The target is an RES domain-containing protein from Bacteroidota.

Target sequence: MVYRLVNAPYREDISGFGAFLFGGRWNSKGVYALYTFEHISLAALEIVVNFDRGLYSLRMNYYLLTIEVPESPGVQVQPAILKDKWVEDMEYTQFMGDQFLLHRSHLMMRVPSAIIPEESDVLLNPQHPDFKKVKITASRPYGLDNRYLDSGL

Starting minibinder: MTELIELFEQLEGIYVKGLDEGFDEEEFKKVMKEIKKKIKKVTDPKLKDHFTRHLRIDKAMFKENGLIPYD

Folding the sequences together gives this model.
């Protein structure tokens, strides 16, 4: 099981189109990617740390997606194979992720979390043939603490 | 396709600016018109559906935040 937090309009959407539009750490714009996390707490922390309060913060109606991923051989990116200061080099990580996503050889790539290096982000490939077996098994409202996101309440 | 992605980025910028500094209604109308025009030219039905749905959700967020009127 992997986890993802989304705004309410996207509570049934695992297409990876948001990453297609805006890019991510591990994908270039124009490349589909679905970012998920090993733990609910990691998913929440990733939103909080990466959140620009002026850019994306106005509706706090998050949903927690629980996503079942079929057993499939995956790729694990070990921290030791990454260049020094890879967290600061988006072109580097996007190049690596694009190779995984465009070659479609594996459904899943585990990468080190930029925030908690001992934990993994789980990158899923929507263009892989086995992605049709990826399912949302639960979708529920999830309350982020508004004190962090909106000091005016 | 690169142009359409850039237009959605511009739309996101208009949204954020509208919340913090002020809503540029003229730029919004221009960008919306261009997005609709270019979506019509998308030939892949699945990709066209993804762009169309994302635009609909973005418009709803503009309305819910008072940047444009409800219908």
């Amino acid at each position: 099981m992997v986890y993802r937090l989304v705004n309410a309009p996207y509570r049934e959407d695992i297409s990876g189109f948001g990453a297609f539009l805006f890019g991510g750490r591990w994908n270039s714009k124009g490349v589909y990617a679905l970012y998920t996390f090993e733990h609910i707490s990691l998913a929440a922390l990733e939103i909080v740390v990466n959140f620009d309060r002026g850019l994306y913060s106005l509706r706090m109606n998050y949903y927690l997606l629980t996503i079942e991923v079929p057993e499939s051989p995956g790729v694990q990116v070990q921290p030791a194979i990454l260049k020094d200061k890879w967290v600061e080099d988006m072109e580097y990580t996007q190049f690596m992720g694009d190779q995984f996503l465009l070659h479609r050889s594996h459904l899943m790539m585990r990468v080190p979390s930029a925030i908690i290096p001992e934990e993994s982000d789980v990158l899923l490939n929507p263009q892989h043939p086995d992605f049709k077996k990826v399912k949302i098994t639960a979708s529920r409202p999830y309350g982020l603490d508004n004190r962090y996101l909106d000091s005016g309440l | 396709m690169t142009e359409l992605i850039e237009l959605f980025e511009q739309l996101e910028g208009i949204y954020v600016k509208g919340l913090d500094e002020g809503f540029d209604e003229e730029e919004f109308k221009k960008v919306m018109k261009e997005i609709k025009k270019k979506i019509k030219k998308v030939t892949d039905p699945k990709l066209k559906d993804h762009f169309t749905r994302h635009l609909r959700i973005d418009k709803a967020m503009f309305k819910e935040n008072g940047l444009i009127p409800y219908d």

Every structure and outcome here comes from computational prediction, and none has been measured.

The first trial pairs Phe8Trp, in the binder's first helix, with His50Trp, in its third, and predicted binding deteriorates sharply. Phe8 rests against the target's Leu21, while His50 touches the target's Phe17 and Tyr32 and hydrogen-bonds to the latter. With both tryptophans, the binder has no reliable modelled position on the target. Their bulk may be the problem, though neither can be singled out. The starting design remains the incumbent.

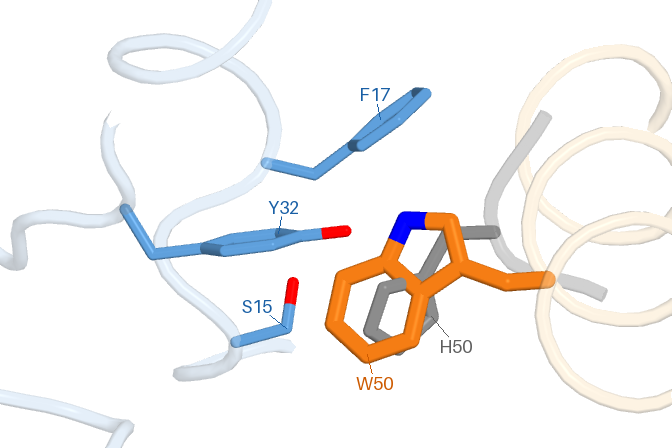
His50Trp beside the target's Ser15, Phe17 and Tyr32, with the old side chain in gray, the new one in orange and target residues in blue. These views use one predicted model apiece and draw its polar contacts as dashes; the text follows the consensus of the predictions, so the two can differ.

Under His54Tyr, in the third helix, predicted affinity moves downward. The histidine lies against the target's Tyr10, Phe17 and Leu21 and hydrogen-bonds to Tyr10. Tyrosine keeps those neighbours and reaches Gly18 and Phe22 as well, but gives up the hydrogen bond. The extra surface apparently does not pay for it here, and the substitution is dropped.

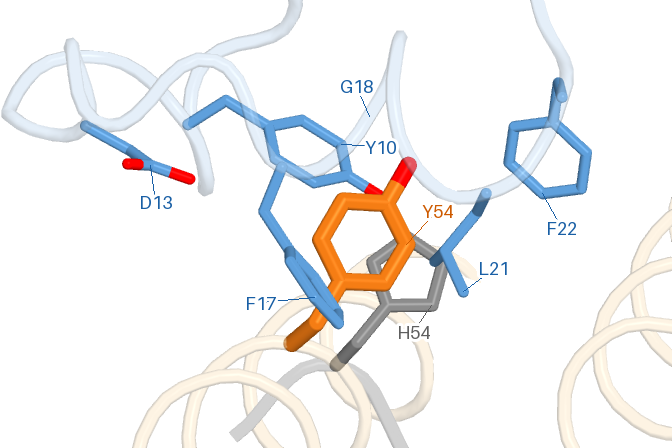
His54Tyr among the target's Tyr10, Phe17, Gly18, Leu21 and Phe22.

With His50Asp and Ile57Leu, both in the third helix, the binder's modelled grip tightens greatly. Aspartate keeps the histidine's contacts with the target's Phe17 and Tyr32, and its carboxylate is a natural acceptor for the tyrosine's hydroxyl. Leucine, generally more comfortable in a helix than isoleucine, stays on the target's Tyr10 and trades Pro9 for Asp13. Nearby, the binder's Arg53 gains a hydrogen bond to the target's Ser15, while its His54 loses the one to Tyr10. The credit cannot be divided, and both substitutions enter the new incumbent.

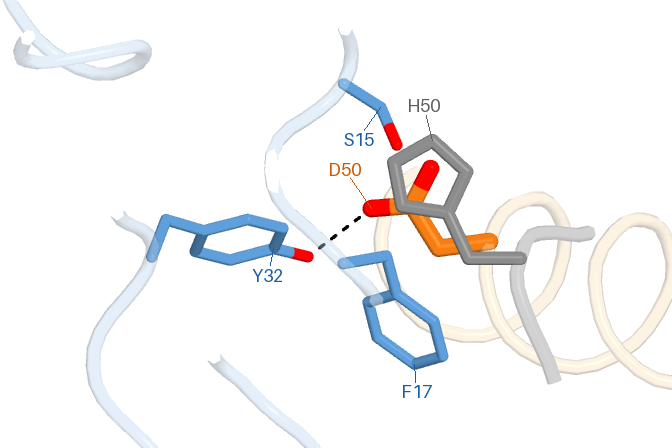
His50Asp beside the target's Ser15, Phe17 and Tyr32.

The next substitution is Phe51Met, and the predicted outcome is a decline in binding. From the third helix, the phenylalanine ring meets both Phe17 and Leu21 of the target, whereas methionine touches only Phe17. A flexible chain may cover this hydrophobic patch less well than a flat ring. Phe51 stays.

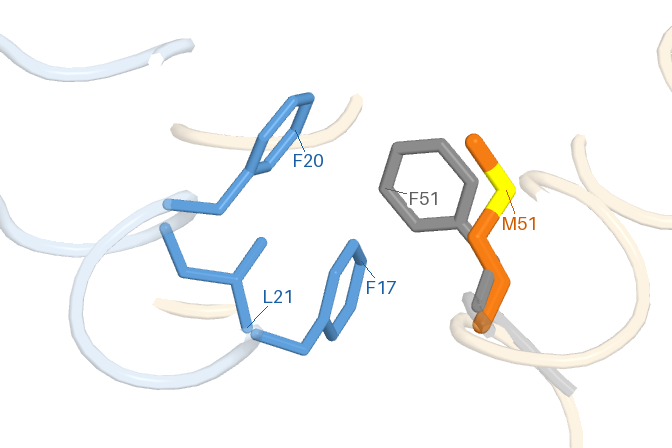
Phe51Met with the target's Phe17, Phe20 and Leu21.

A binder carrying Glu26Lys roughly matches the incumbent in predicted binding. This position is in the second helix, and neither side chain makes lasting contact with the target, which probably explains why reversing the charge matters so little. The substitution is not kept.

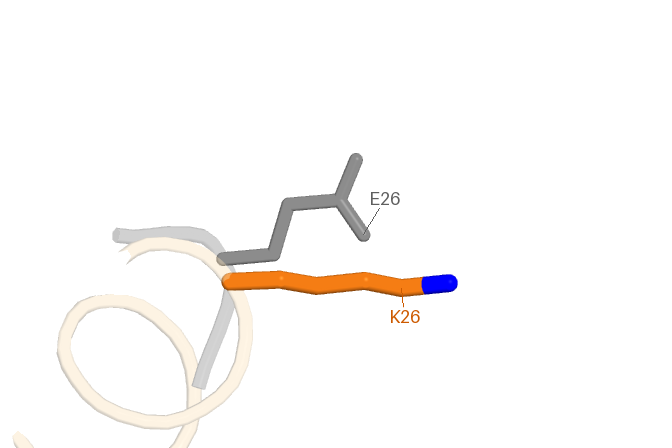
Glu26Lys, with no target residue near enough to be drawn.

Glu9Asp together with Met61Ala leaves predicted affinity about where it was. In the first helix, the shorter aspartate still touches the target's Phe22 but loses the salt bridge to Lys29. In the third, alanine retains only Pro9 from methionine's contacts with the target's Asn7, Pro9 and Tyr10. New hydrogen bonds, from the binder's Tyr15 and Asp20 to the target's Asn7 and Ser57 respectively, may offset these losses. The incumbent stands.

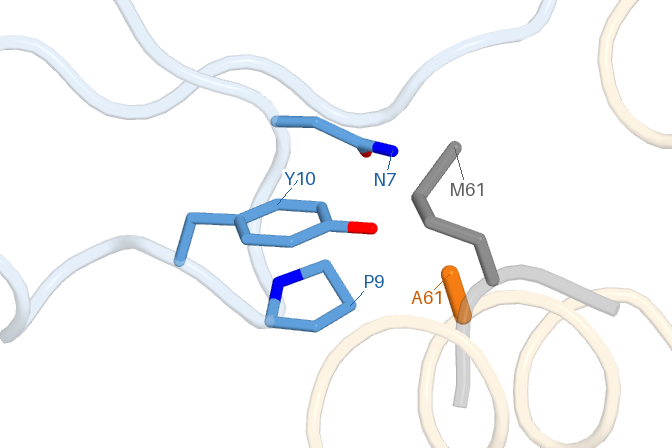
Met61Ala near the target's Asn7, Pro9 and Tyr10.

After Asp50Trp, predicted binding deteriorates severely. Aspartate sat against the target's Phe17 and hydrogen-bonded to Tyr32, but with tryptophan no dependable complex emerges. As the only substitution, it suggests that this site cannot take a large ring system, and that the tryptophan here may have been enough to cause the first trial's result. Asp50 stays.

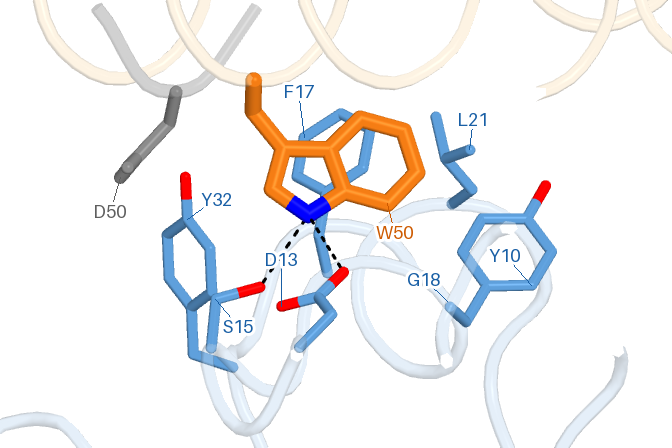
Asp50Trp with nearby target residues, including Ser15, Phe17 and Tyr32.

Under Leu19Asp and Asp50Ile, computed affinity moves far downward. Leu19, in the first helix, only grazed the target's Arg59 and Met60, while Asp50 held the hydrogen bond to Tyr32. The variant has no convincing placement, so its contacts cannot be read. Isoleucine cannot make that side-chain bond, which makes it a suspect, but the new charge at position 19 could contribute too. Both are discarded.

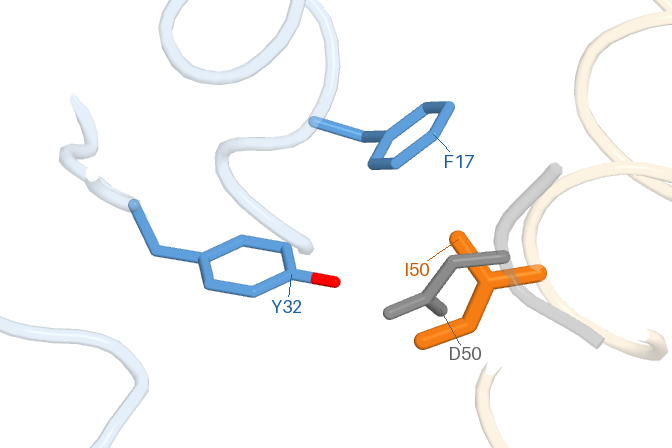
Asp50Ile beside the target's Phe17 and Tyr32.

When Asp50Ile is combined with Met61Ile, the predicted grip loosens drastically. The incumbent's Asp50 engages the target's Phe17 and Tyr32, and its Met61 lies along Asn7, Pro9 and Tyr10, but the variant's position is again unresolved. The recurrence adds suspicion against a branched, nonpolar residue at position 50 without isolating it. Neither substitution is kept.

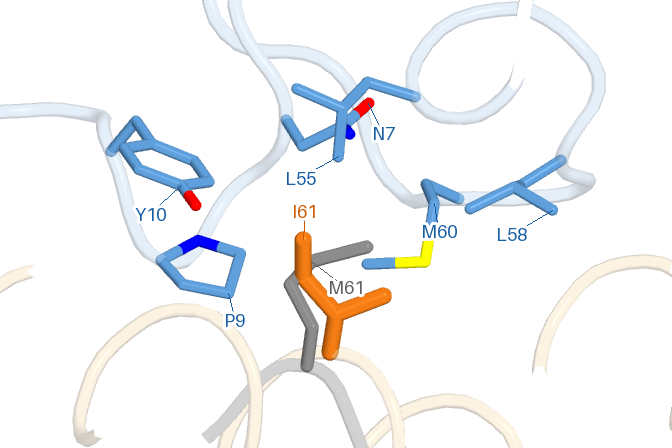
Met61Ile among the target's Asn7, Pro9, Tyr10 and Met60.

The following trial makes Val16Tyr and Phe51Ala, and the expected outcome for binding is essentially no change. In the first helix, tyrosine leaves valine's partners on the target, Gly54 and Leu55, for the target's Arg53 and Met60. Alanine at position 51 keeps the target's Phe17 and loses Leu21. Since methionine lost that same contact and fared worse, either the tyrosine compensates or the Leu21 contact is not the whole explanation. The incumbent is unchanged.

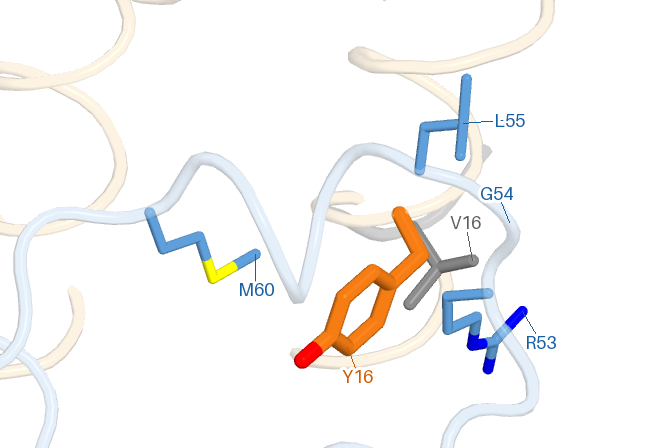
Val16Tyr near the target's Arg53, Gly54, Leu55 and Met60.

A variant with Glu9Arg and Asp58Ala is predicted to underperform the incumbent by a wide margin. Arginine still touches the target's Phe22 but cannot form a salt bridge with the positive Lys29. In the third helix, alanine removes Asp58's hydrogen bond to the target's Tyr10 and only brushes that residue. Glu9Asp gave up the salt bridge with little net effect, so the lost hydrogen bond may matter more, although the charge reversal could also count. Both are dropped.

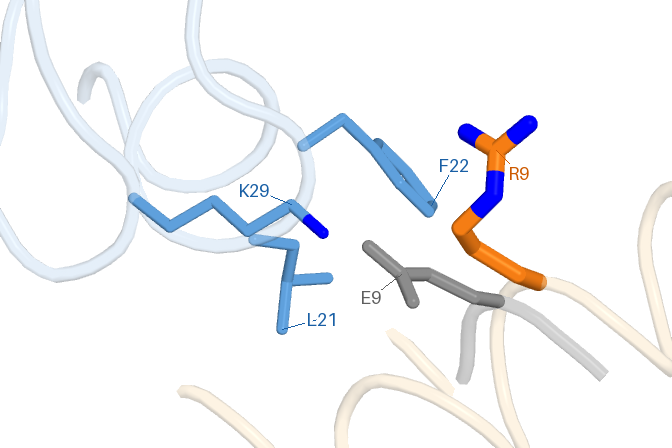
Glu9Arg with the target's Leu21, Phe22 and Lys29.

Phe8Leu with Glu64Lys greatly weakens predicted affinity. Leucine preserves the contact with the target's Leu21, while position 64, in the third helix, shifts from the target's Pro9 to its Asn61. The binder's Glu12 also loses the target's Phe22 and Leu55, and its Val16 loses Gly54. The first helix seems less well seated, but either substitution could be responsible, and neither is carried forward.

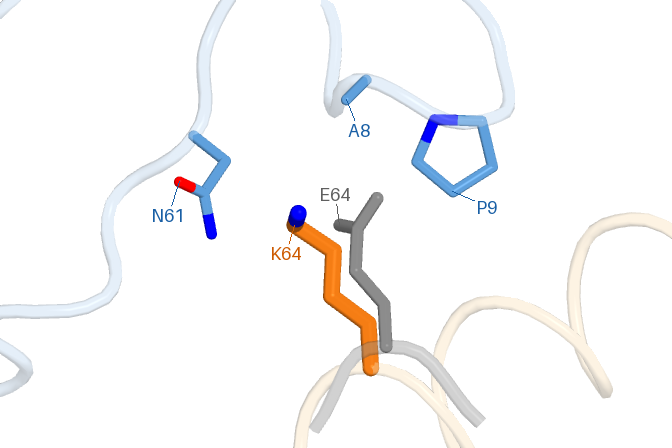
Glu64Lys near the target's Ala8, Pro9 and Asn61.

Predicted binding after Leu47Val remains comparable. Leucine, in the third helix, leans on the target's Phe17 and Phe20, whereas the shorter valine just skims Phe20 and Tyr32. The binder's Phe51 picks up contact with Phe20, perhaps making up the difference. Leu47 stays.

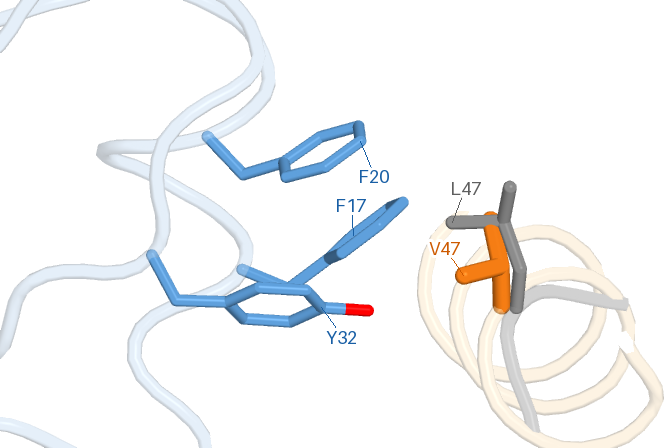
Leu47Val beside the target's Phe17, Phe20 and Tyr32.

Under Leu47Tyr, modelled affinity hardly moves. The ring keeps leucine's contact with the target's Phe20 and exchanges Phe17 for Tyr32. With both a smaller and a larger side chain tolerated, this position appears to demand no exact fit. The incumbent stands.

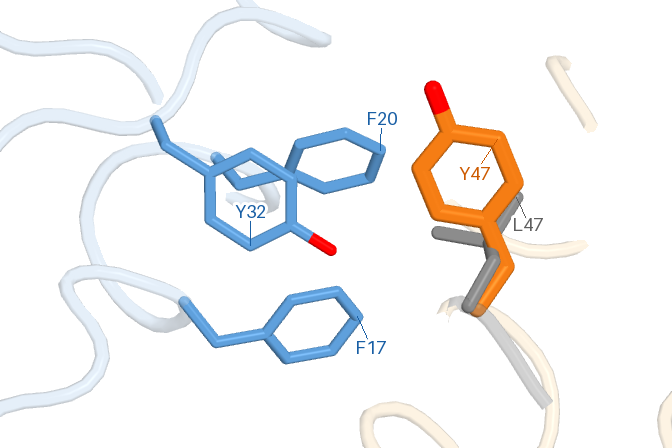
Leu47Tyr beside the target's Phe17, Phe20 and Tyr32.

With Met61Ile alone, the predicted grip loosens considerably. Isoleucine keeps methionine's contacts with the target's Asn7, Pro9 and Tyr10 and even adds the target's Met60, so the contacts offer little explanation. Alanine was tolerated here in a pair, which hints that the trouble is branching close to the helix backbone. This result also means that the earlier pairing with Asp50Ile cannot be blamed on position 50 alone. Met61 stays.

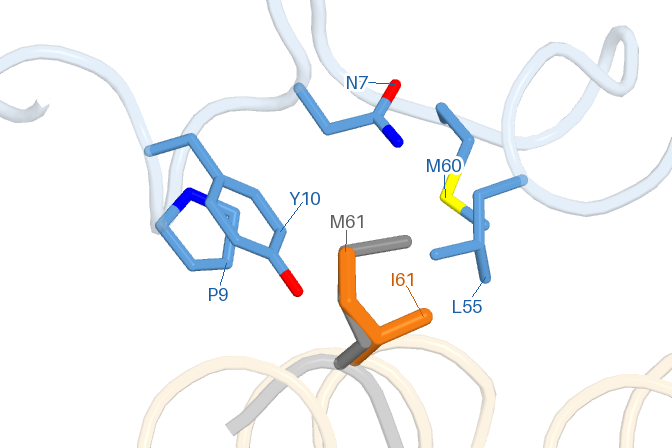
Met61Ile among the target's Asn7, Pro9, Tyr10 and Met60.

Another trial brings together Glu9Arg and Phe51Val, with no appreciable change in predicted binding. Arginine replaces the salt bridge with an unfavorable approach to the target's Lys29, but still touches Phe22 and now hydrogen-bonds to its backbone. Valine keeps the target's Phe17 and loses Leu21. Neither is adopted, but arginine's being tolerated here points further toward Asp58Ala as the costly half of that earlier pair.

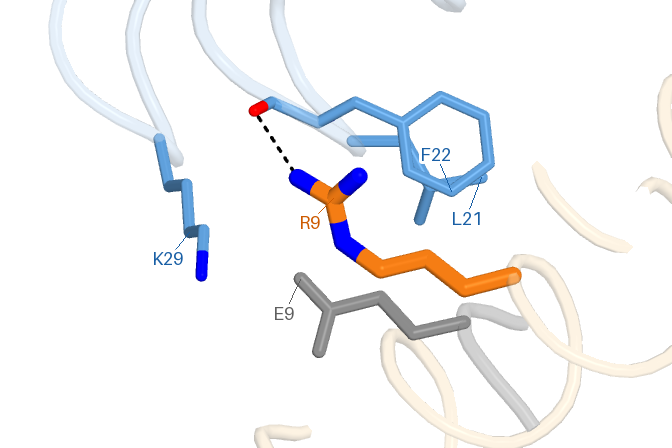
Glu9Arg with the target's Leu21, Phe22 and Lys29.

The binder carrying Glu12Gln outperforms the incumbent in predicted binding. From the first helix, both side chains touch the target's Phe22 and Leu55, but glutamine adds a hydrogen bond to the Leu55 backbone. Its amide can donate a hydrogen bond, which a charged glutamate cannot, and a neutral group probably suits these hydrophobic neighbours better. Along the same helix, the binder's Tyr15, Val16 and Leu19 gain contacts with the target's Asn7, Tyr56 and Arg59 respectively, though the third helix sheds a few. This variant becomes the incumbent.

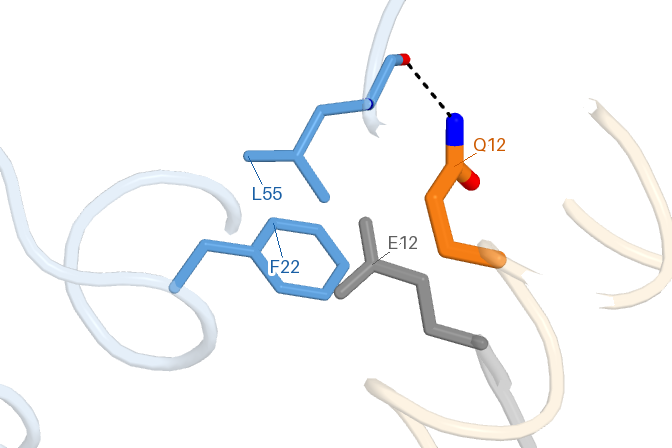
Glu12Gln beside the target's Phe22 and Leu55.

Glu9Ser combined with Asp20Asn weakens predicted affinity. Serine loses the salt bridge to the target's Lys29 and hardly reaches Phe22, which glutamate, aspartate and arginine all contacted. Asparagine, in the first helix, preserves Asp20's hydrogen bond to the target's Ser57. That makes the serine the likelier cause, although it is not tested alone. Both are dropped.

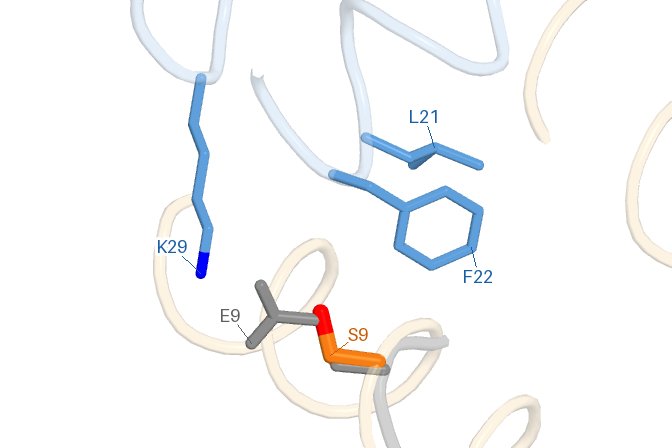
Glu9Ser with the target's Leu21, Phe22 and Lys29.

After Leu19Val and His54Tyr, predicted binding remains comparable. Valine loses leucine's contacts with the target's Arg59 and Met60. Tyrosine keeps the target's Tyr10, Phe17 and Leu21 and adds Gly18, but again lacks histidine's hydrogen bond to Tyr10. The contacts do not explain why this is neutral when His54Tyr alone hurt the starting design, so the cost of tyrosine seems to depend on its context. The incumbent is retained.

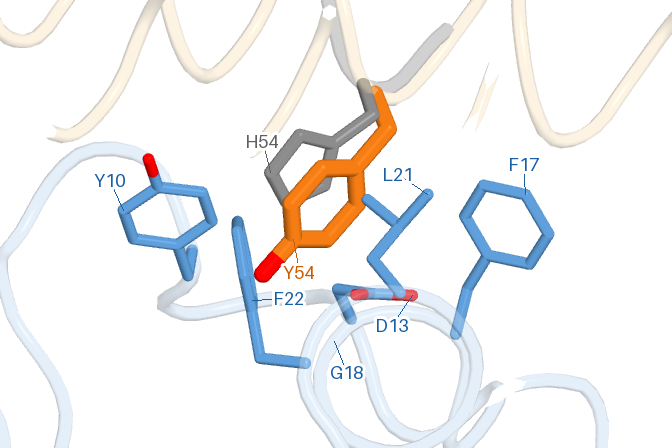
His54Tyr among the target's Tyr10, Phe17, Gly18 and Leu21.

The best design overall carries His50Asp, Ile57Leu and Glu12Gln. It is predicted to bind far better than the starting design, with a confidently modelled interface.

Final sequence: MTELIELFEQLQGIYVKGLDEGFDEEEFKKVMKEIKKKIKKVTDPKLKDDFTRHLRLDKAMFKENGLIPYD

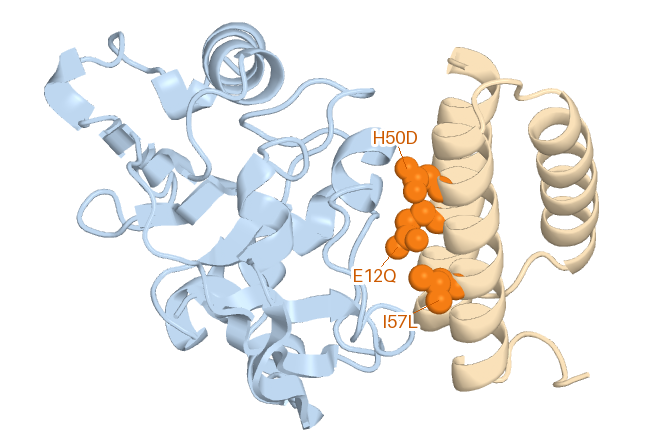
The whole final complex, with the target in pale blue, the binder in pale orange and the side chains that differ from the start as orange spheres.

The predictions favor a binder whose first and third helices cover the target's hydrophobic Phe17, Phe20, Leu21 and Phe22, with hydrogen bonds placed around that patch. In the third helix, they favor a compact acceptor at position 50 for the target's Tyr32, with aspartate there and leucine at 57 supported as a pair. His54 and Asp58 both hydrogen-bond to the target's Tyr10 in the final model and look worth keeping. Phe51 spans the target's Phe17 and Leu21, although smaller residues were tolerated alongside other substitutions.

In the first helix, the clearest preference is for a neutral donor at position 12, where glutamine reaches the backbone of the target's Leu55. Position 9 seems to need a side chain long enough to meet the target's Phe22 more than it needs the salt bridge. Binder positions 26 and 47 appear forgiving.

The predictions argue against tryptophan at binder position 50, isoleucine at 61 and methionine at 51, and tyrosine at 54 offers no benefit. Isoleucine at 50, alanine at 58, serine at 9 and the Phe8Leu and Glu64Lys combination also call for caution, though the evidence comes only from paired substitutions. Touching more of this target does not by itself improve predicted binding, and the modelled gains come from modest changes that keep side-chain size similar while refining the chemistry.